# Side-chain replacements in a nanobody against a DUF1482 family protein

The target, a DUF1482 family protein from Enterobacterales: MISMFVLVGSLCLTNQEGQNVCRPEALLTFENAELCASGMNNVINGKLSRREPALSAKEIIEKYHLRCTEAPMVTEGELQHELK

The starting nanobody: QLQLVESGGGLVQAGGSMRLSCAASGSIINKSMGWHRQAPGKQRELVAAIVIGLIYLDDSVKGRFTISRDNTKNTVYLQMNSLKVEDTAVYYCARIDLRGWIVIFYWGQGTQVTVSS

Predicted structure:
Amino acid sequence: MISMFVLVGSLCLTNQEGQNVCRPEALLTFENAELCASGMNNVINGKLSRREPALSAKEIIEKYHLRCTEAPMVTEGELQHELK
Amino acid sequence: QLQLVESGGGLVQAGGSMRLSCAASGSIINKSMGWHRQAPGKQRELVAAIVIGLIYLDDSVKGRFTISRDNTKNTVYLQMNSLKVEDTAVYYCARIDLRGWIVIFYWGQGTQVTVSS
């Protein structure tokens, strides 16, 4: 099983009942922790989000709960084969 | 089963432009969609991604490439301008999902982009 480092953020959506529900979502994947940290910096320091251009790097990290974590990775074809 | 189909590749002269499309067989709303490329003899590398109001562009393509999506057509676009010979590669559309803390990759078949001098 191959592991990668994943830049994870929170996806927050309003459901039919008006509740704000948040779950983790994979944003980007990287081969190692150093590349993931660099990618996170690119997200927070670049013009990557036009919706909130006034937010600081700290505010973007806190709003989206950005973090790098190690996770196992499979392709969809490999997953389907294992389930059969 | 989600399928990703790339189109728009071909031969272009340096300085030219090209637009790649990736049609998904299912909804791409709130999903991480992106473009990777693989040049001969090199590892596949992330070029651009779009997810939840965030856009990633590799430093080598900033100012030249843009990524966008049309959620009604389940399609992601890569607009490539000011192309260089170094951009020659097979370009792959990709999606990633996180399920049970496992990253699941979906890959398209790839489309060749060749930039001639």

The site spans target strands, including Pro24 to Phe30 and Ala71 to Thr75, and helical residues such as Asn42, Val43 and Tyr64. The binder's CDR1 and CDR3 loops meet the strands, while CDR2 also reaches the helices. Numbering is sequential along each chain and follows no antibody scheme. All structures and outcomes here come from computed models scored at the interface, and none is measured.

## Val103Pro

What happens when proline enters CDR3? The calculation strongly disfavors it. Binder Val103 touches target Val6, Thr29 and Met73 and forms backbone hydrogen bonds with Pro72 and Val74. The mutant cannot be placed reliably on the target, plausibly because proline lacks the amide hydrogen that this pairing needs.

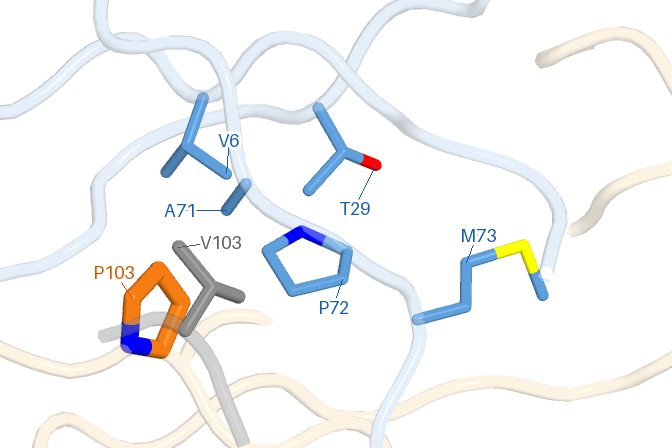
Val103Pro near target Val6, Pro72 and Met73, with the old side chain gray, the new one orange and target residues blue. Here and below, any dashes link polar atoms that lie close in one sampled model; some don't hold up in repeat predictions, and the text doesn't count them.

## Gly53Asp

How does aspartate fare in CDR2? It is predicted to boost binding, and this mutant becomes the working design. Glycine only grazes target Leu48 and Arg50, whereas aspartate hydrogen-bonds to target Tyr64. That bond seems to outweigh a lost contact between binder Phe105 and target Thr75.

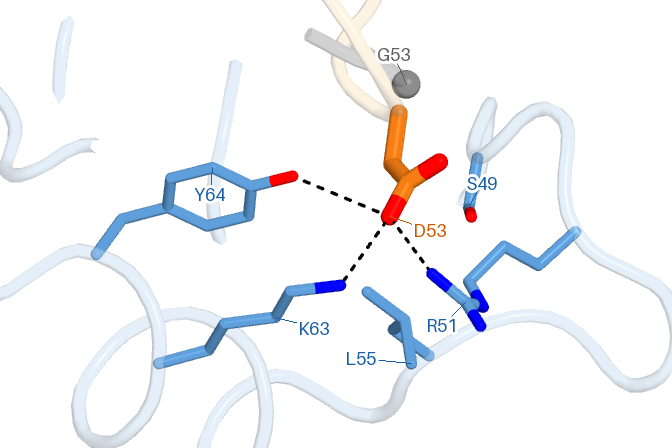
Gly53Asp with target Arg51, Lys63 and Tyr64.

## Ser32Ala

What follows from removing this CDR1 hydroxyl? The replacement is predicted to be deleterious. Alanine still touches target Leu27 but cannot make serine's hydrogen bond to its backbone. A new bond from binder Lys62 to target Asn42 apparently does not compensate.

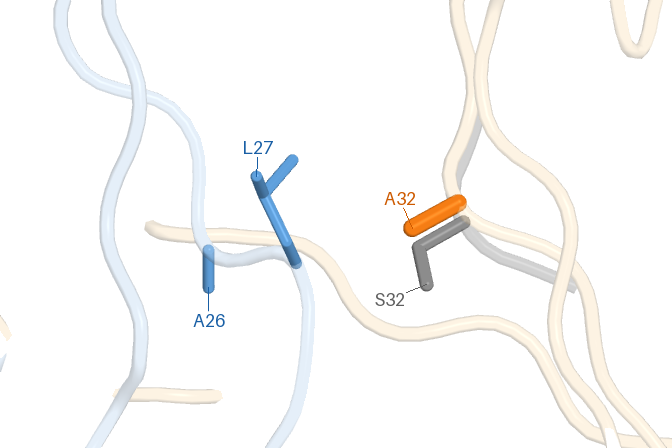
Ser32Ala beside target Ala26 and Leu27.

## Phe105Arg

How does arginine compare with an aromatic ring here? It is superior by the score and joins the working design. Both residues touch target Met73 and pair with the backbone of Val74 and Glu76. Arginine, however, turns a simple contact with target Thr29 into a hydrogen bond, a likely source of the gain. Binder Asp53 also acquires a backbone hydrogen bond to target Arg50.

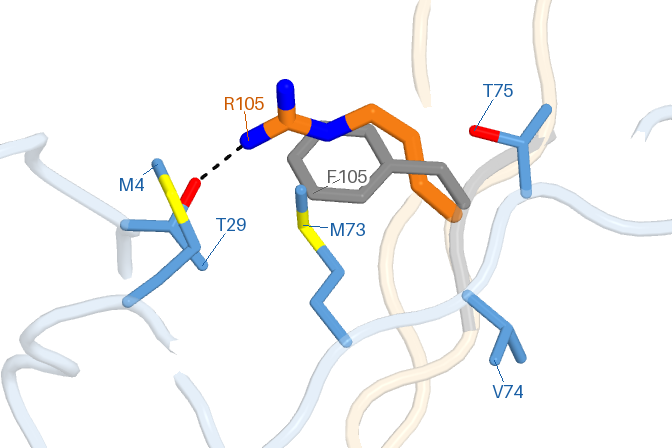
Phe105Arg with target Thr29, Met73 and Val74.

## Val103Tyr

What does tyrosine do in place of valine? This mutant is expected to be a much weaker binder. Backbone pairing survives and the ring adds contacts with target Ala26 and Ala71, but binder Leu98 loses target Glu25 and Ala26. The ring may be crowding out its neighbor.

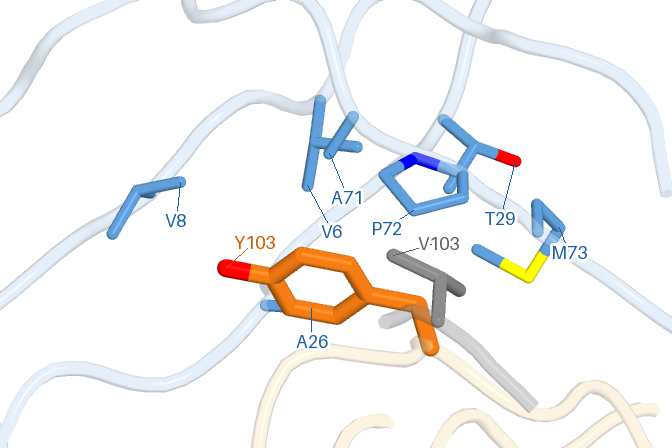
Val103Tyr among target Val6, Ala26, Ala71 and Met73.

## Ile96Ser

How is a small polar residue received at binder position 96? It is far inferior by the score. Isoleucine rests against target Ala26, Leu27 and Leu28, while serine only skims Glu25 and Ala26. This probably leaves a hydrophobic patch poorly covered.

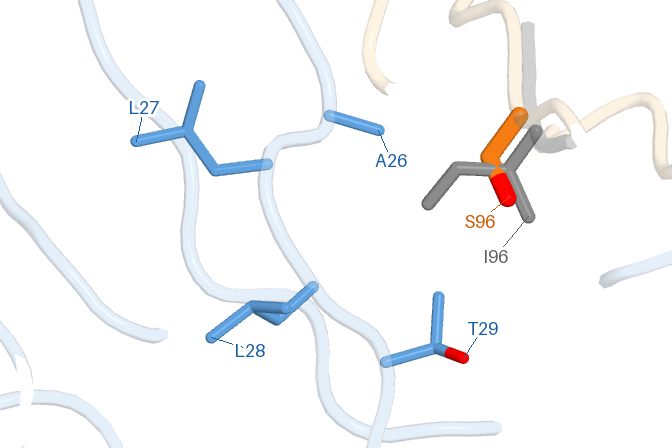
Ile96Ser facing target Ala26 through Thr29.

## Ser32Tyr

What if the hydroxyl at binder position 32 sits on a ring? Predicted binding diminishes sharply. Serine lies close enough to hydrogen-bond to the backbone of target Leu27, so tyrosine may have no room. The mutant yields no trustworthy model of the complex in which to check this.

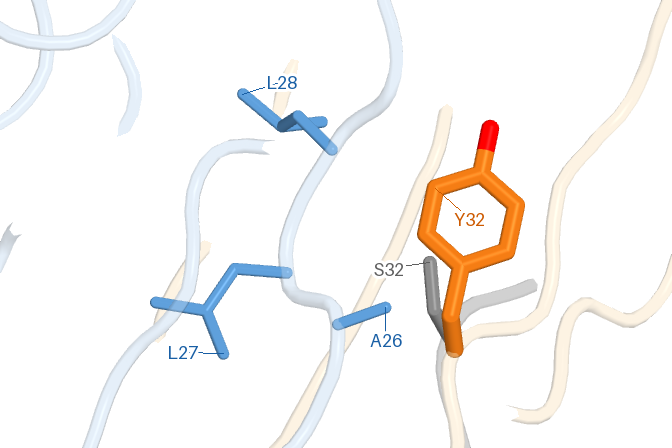
Ser32Tyr with target Ala26, Leu27 and Leu28.

## Val103Phe

How does phenylalanine fare at binder position 103? It is predicted to be highly deleterious. Like tyrosine, it keeps the backbone pairing and reaches target Ala26 and Ala71, while binder Leu98 loses target Glu25 and Ala26. The shared pattern points to the bulk of the ring as the problem, with or without a hydroxyl.

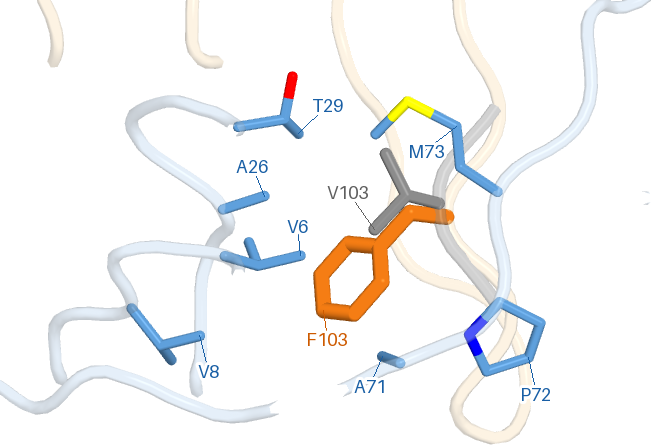
Val103Phe among target Val6, Ala26, Ala71 and Met73.

## Ile55Trp

What comes of enlarging this CDR2 residue? The calculation disfavors it. Tryptophan keeps isoleucine's contact with target Arg50 and adds Gly46. Elsewhere, binder Asn30 shifts from target Leu11 to Leu13, and binder Lys31 approaches the like-charged target Arg23. These rearrangements may cost more than the ring provides.

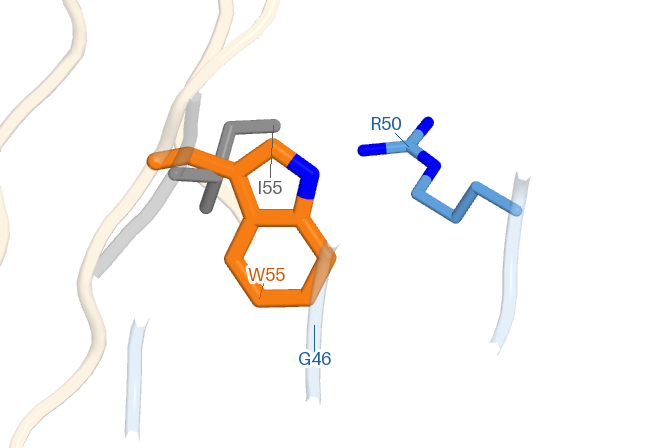
Ile55Trp beside target Gly46 and Arg50.

## Ile96Leu

Does moving a methyl branch matter? Leucine is predicted to be beneficial and is carried into the working design. It keeps target Ala26 and Leu28 and trades Leu27 for Thr29, while binder Lys31 gains a salt bridge to target Glu25. A better local fit, the new bridge or both could be responsible.

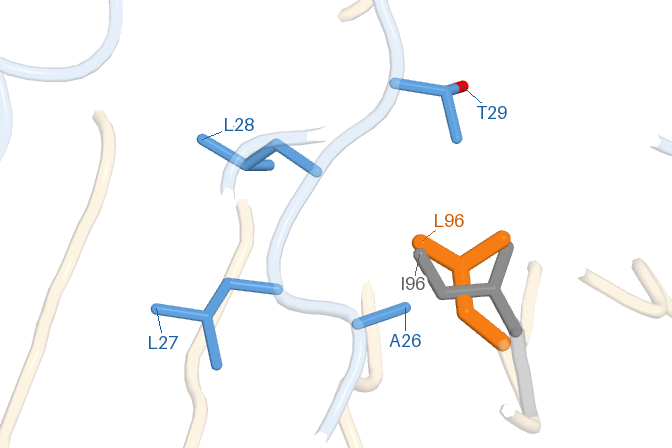
Ile96Leu facing target Ala26 through Thr29.

## Lys31Asp

What does reversing a CDR1 charge do? It is predicted to diminish binding greatly. The salt bridge with target Glu25 disappears, and aspartate finds no lasting partner. Its negative charge probably keeps it away from the glutamate that attracts lysine.

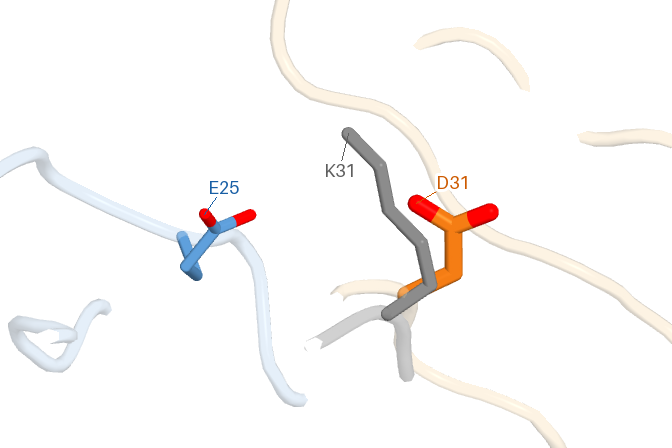
Lys31Asp with target Glu25.

## Trp101Thr

What is the effect of shrinking this CDR3 tryptophan? The replacement is predicted to be neutral and is not kept. Tryptophan lies against target Val8 and Pro24, whereas threonine merely brushes Ala71 and Pro72. Despite its size, the ring appears to contribute little.

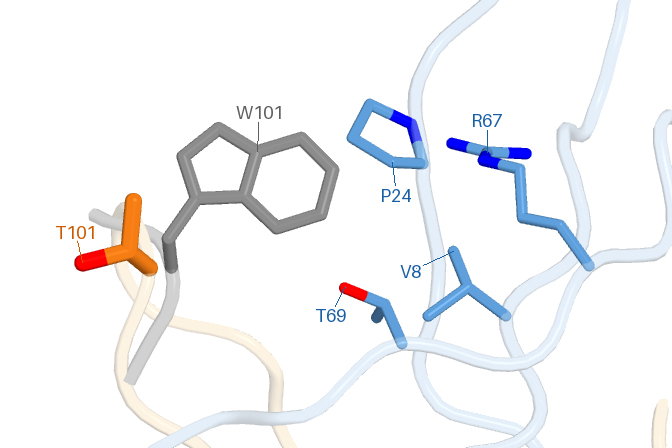
Trp101Thr with target Val8, Pro24, Arg67 and Thr69.

## Asp58Tyr

How does tyrosine compare with aspartate at the end of CDR2? The score hardly separates them, so aspartate stays. It makes only glancing contact with target Asn42, and tyrosine has no persistent contact, as would be expected at the margin of the site.

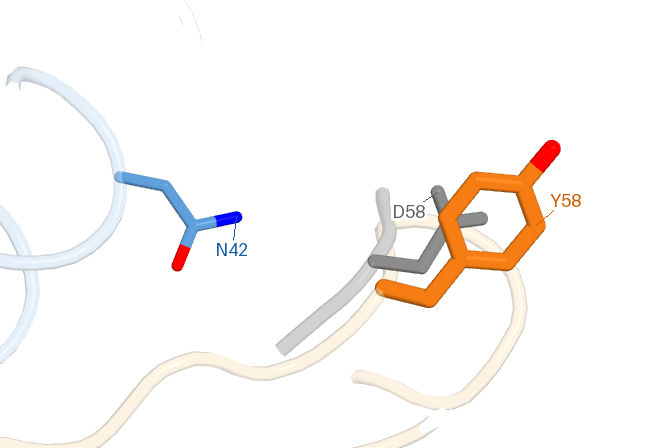
Asp58Tyr near target Asn42.

## Ile55Thr

What if binder position 55 becomes smaller and more polar? Predicted binding is about the same, and isoleucine remains. Threonine gives up the contact with target Arg50 and only skirts Asn42, Val43 and Gly46. Together with the tryptophan mutant, this suggests that the position tolerates trimming better than added bulk.

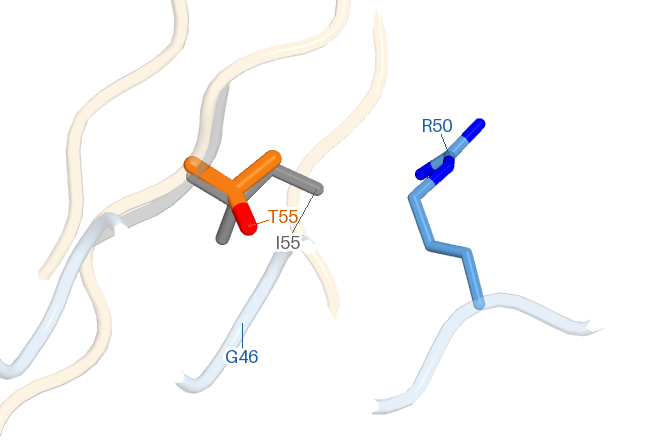
Ile55Thr beside target Gly46 and Arg50.

## Arg105Lys

Does the choice of basic side chain matter here? The calculation has no clear preference, so arginine is retained. Lysine reproduces the hydrogen bond to target Thr29, the contact with Met73 and the backbone pairing. Either long hydrogen-bond donor seems to serve.

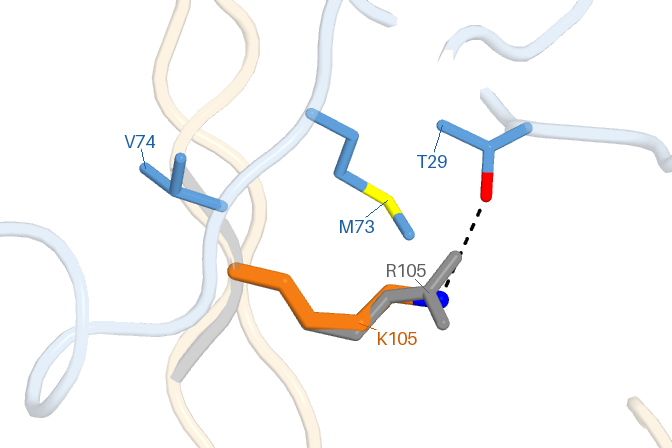
Arg105Lys with target Thr29, Met73 and Val74.

## Tyr106Asp

How does an acid fare at the end of CDR3? The mutant is expected to be a weaker binder. Tyrosine leans on target Glu76. Aspartate hydrogen-bonds to that residue's backbone but brings two negative charges together, and binder Asp97 also nears target Glu25. Repulsion plausibly outweighs both the hydrogen bond and a new salt bridge from binder Arg99 to target Glu76.

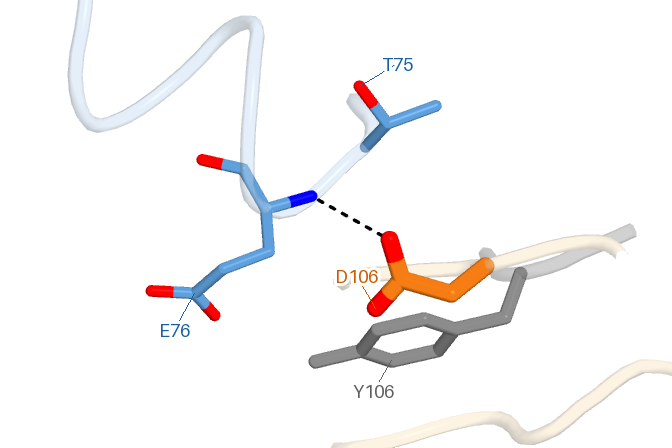
Tyr106Asp beside target Thr75 and Glu76.

## Asn30Tyr

What does a ring do at binder position 30? Its predicted effect is neutral, leaving the working design unchanged. Tyrosine keeps asparagine's contact with target Leu11 and adds Leu13, while binder Trp101 loses target Val8. The wider reach seems to bring no net benefit.

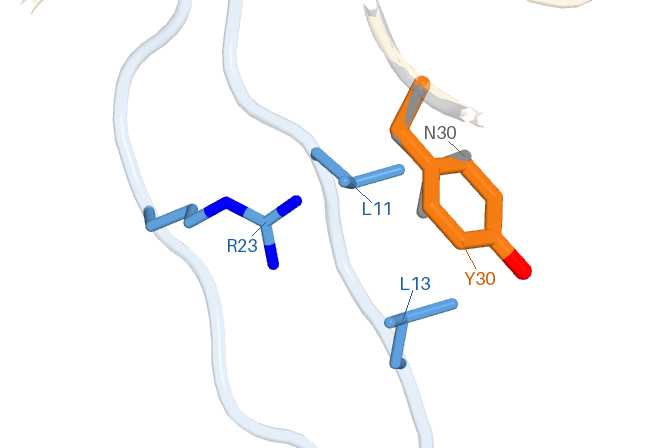
Asn30Tyr with target Leu11, Leu13 and Arg23.

## Arg105Val

How does a short hydrophobic residue perform at binder position 105? It is inferior by the score and is not kept. Valine touches target Met73 and Thr75 but loses the hydrogen bond to Thr29 and the backbone pairing with Glu76. Phenylalanine also lacks the Thr29 bond, while arginine and lysine make it, which supports a role for that bond.

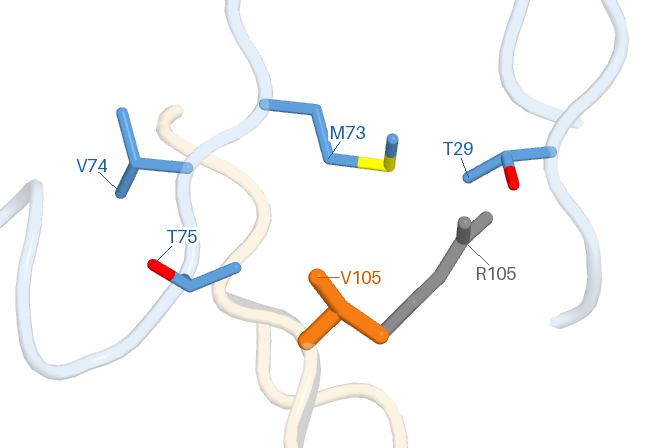
Arg105Val with target Thr29, Met73 and Thr75.

## Gly53Asp + Ile96Leu + Phe105Arg

The best design combines these three replacements. It is far superior to the starting nanobody by the score, and its interface is predicted with confidence.

Its sequence: QLQLVESGGGLVQAGGSMRLSCAASGSIINKSMGWHRQAPGKQRELVAAIVIDLIYLDDSVKGRFTISRDNTKNTVYLQMNSLKVEDTAVYYCARLDLRGWIVIRYWGQGTQVTVSS

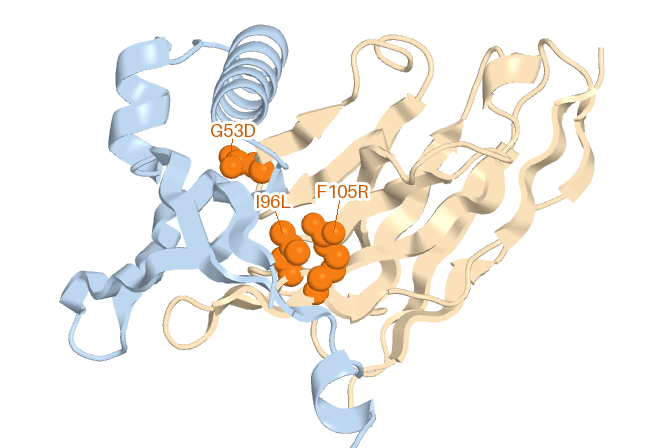
The final complex, with the target pale blue, the binder pale orange and the side chains of Gly53Asp + Ile96Leu + Phe105Arg as orange spheres.

## What this target wants from a binder

The predictions favor a CDR3 whose backbone, at positions 103 and 105, pairs with target Pro72, Val74 and Glu76. Binder position 103 does best with a compact valine, and 105 with a long donor, arginine or lysine, that reaches target Thr29. Binder position 96 calls for an aliphatic side chain over target Ala26 and Leu28, with leucine ahead of isoleucine.

Around this core, the models favor matched polar groups. Binder Ser32 bonds to the backbone of target Leu27, and binder Lys31 pairs with target Glu25. Binder Asp53 bonds to target Tyr64 and, in the final model, forms salt bridges with target Lys47 and Arg51. Binder positions 30, 58 and 101 look more permissive, though each is tested with only one replacement.

In the binder, the calculations argue against proline or aromatic rings at 103, alanine or tyrosine at 32, a small polar residue at 96, a short hydrophobic one at 105 and a bulky ring at 55. They also disfavor acids at 31 and 106, where the target presents glutamates.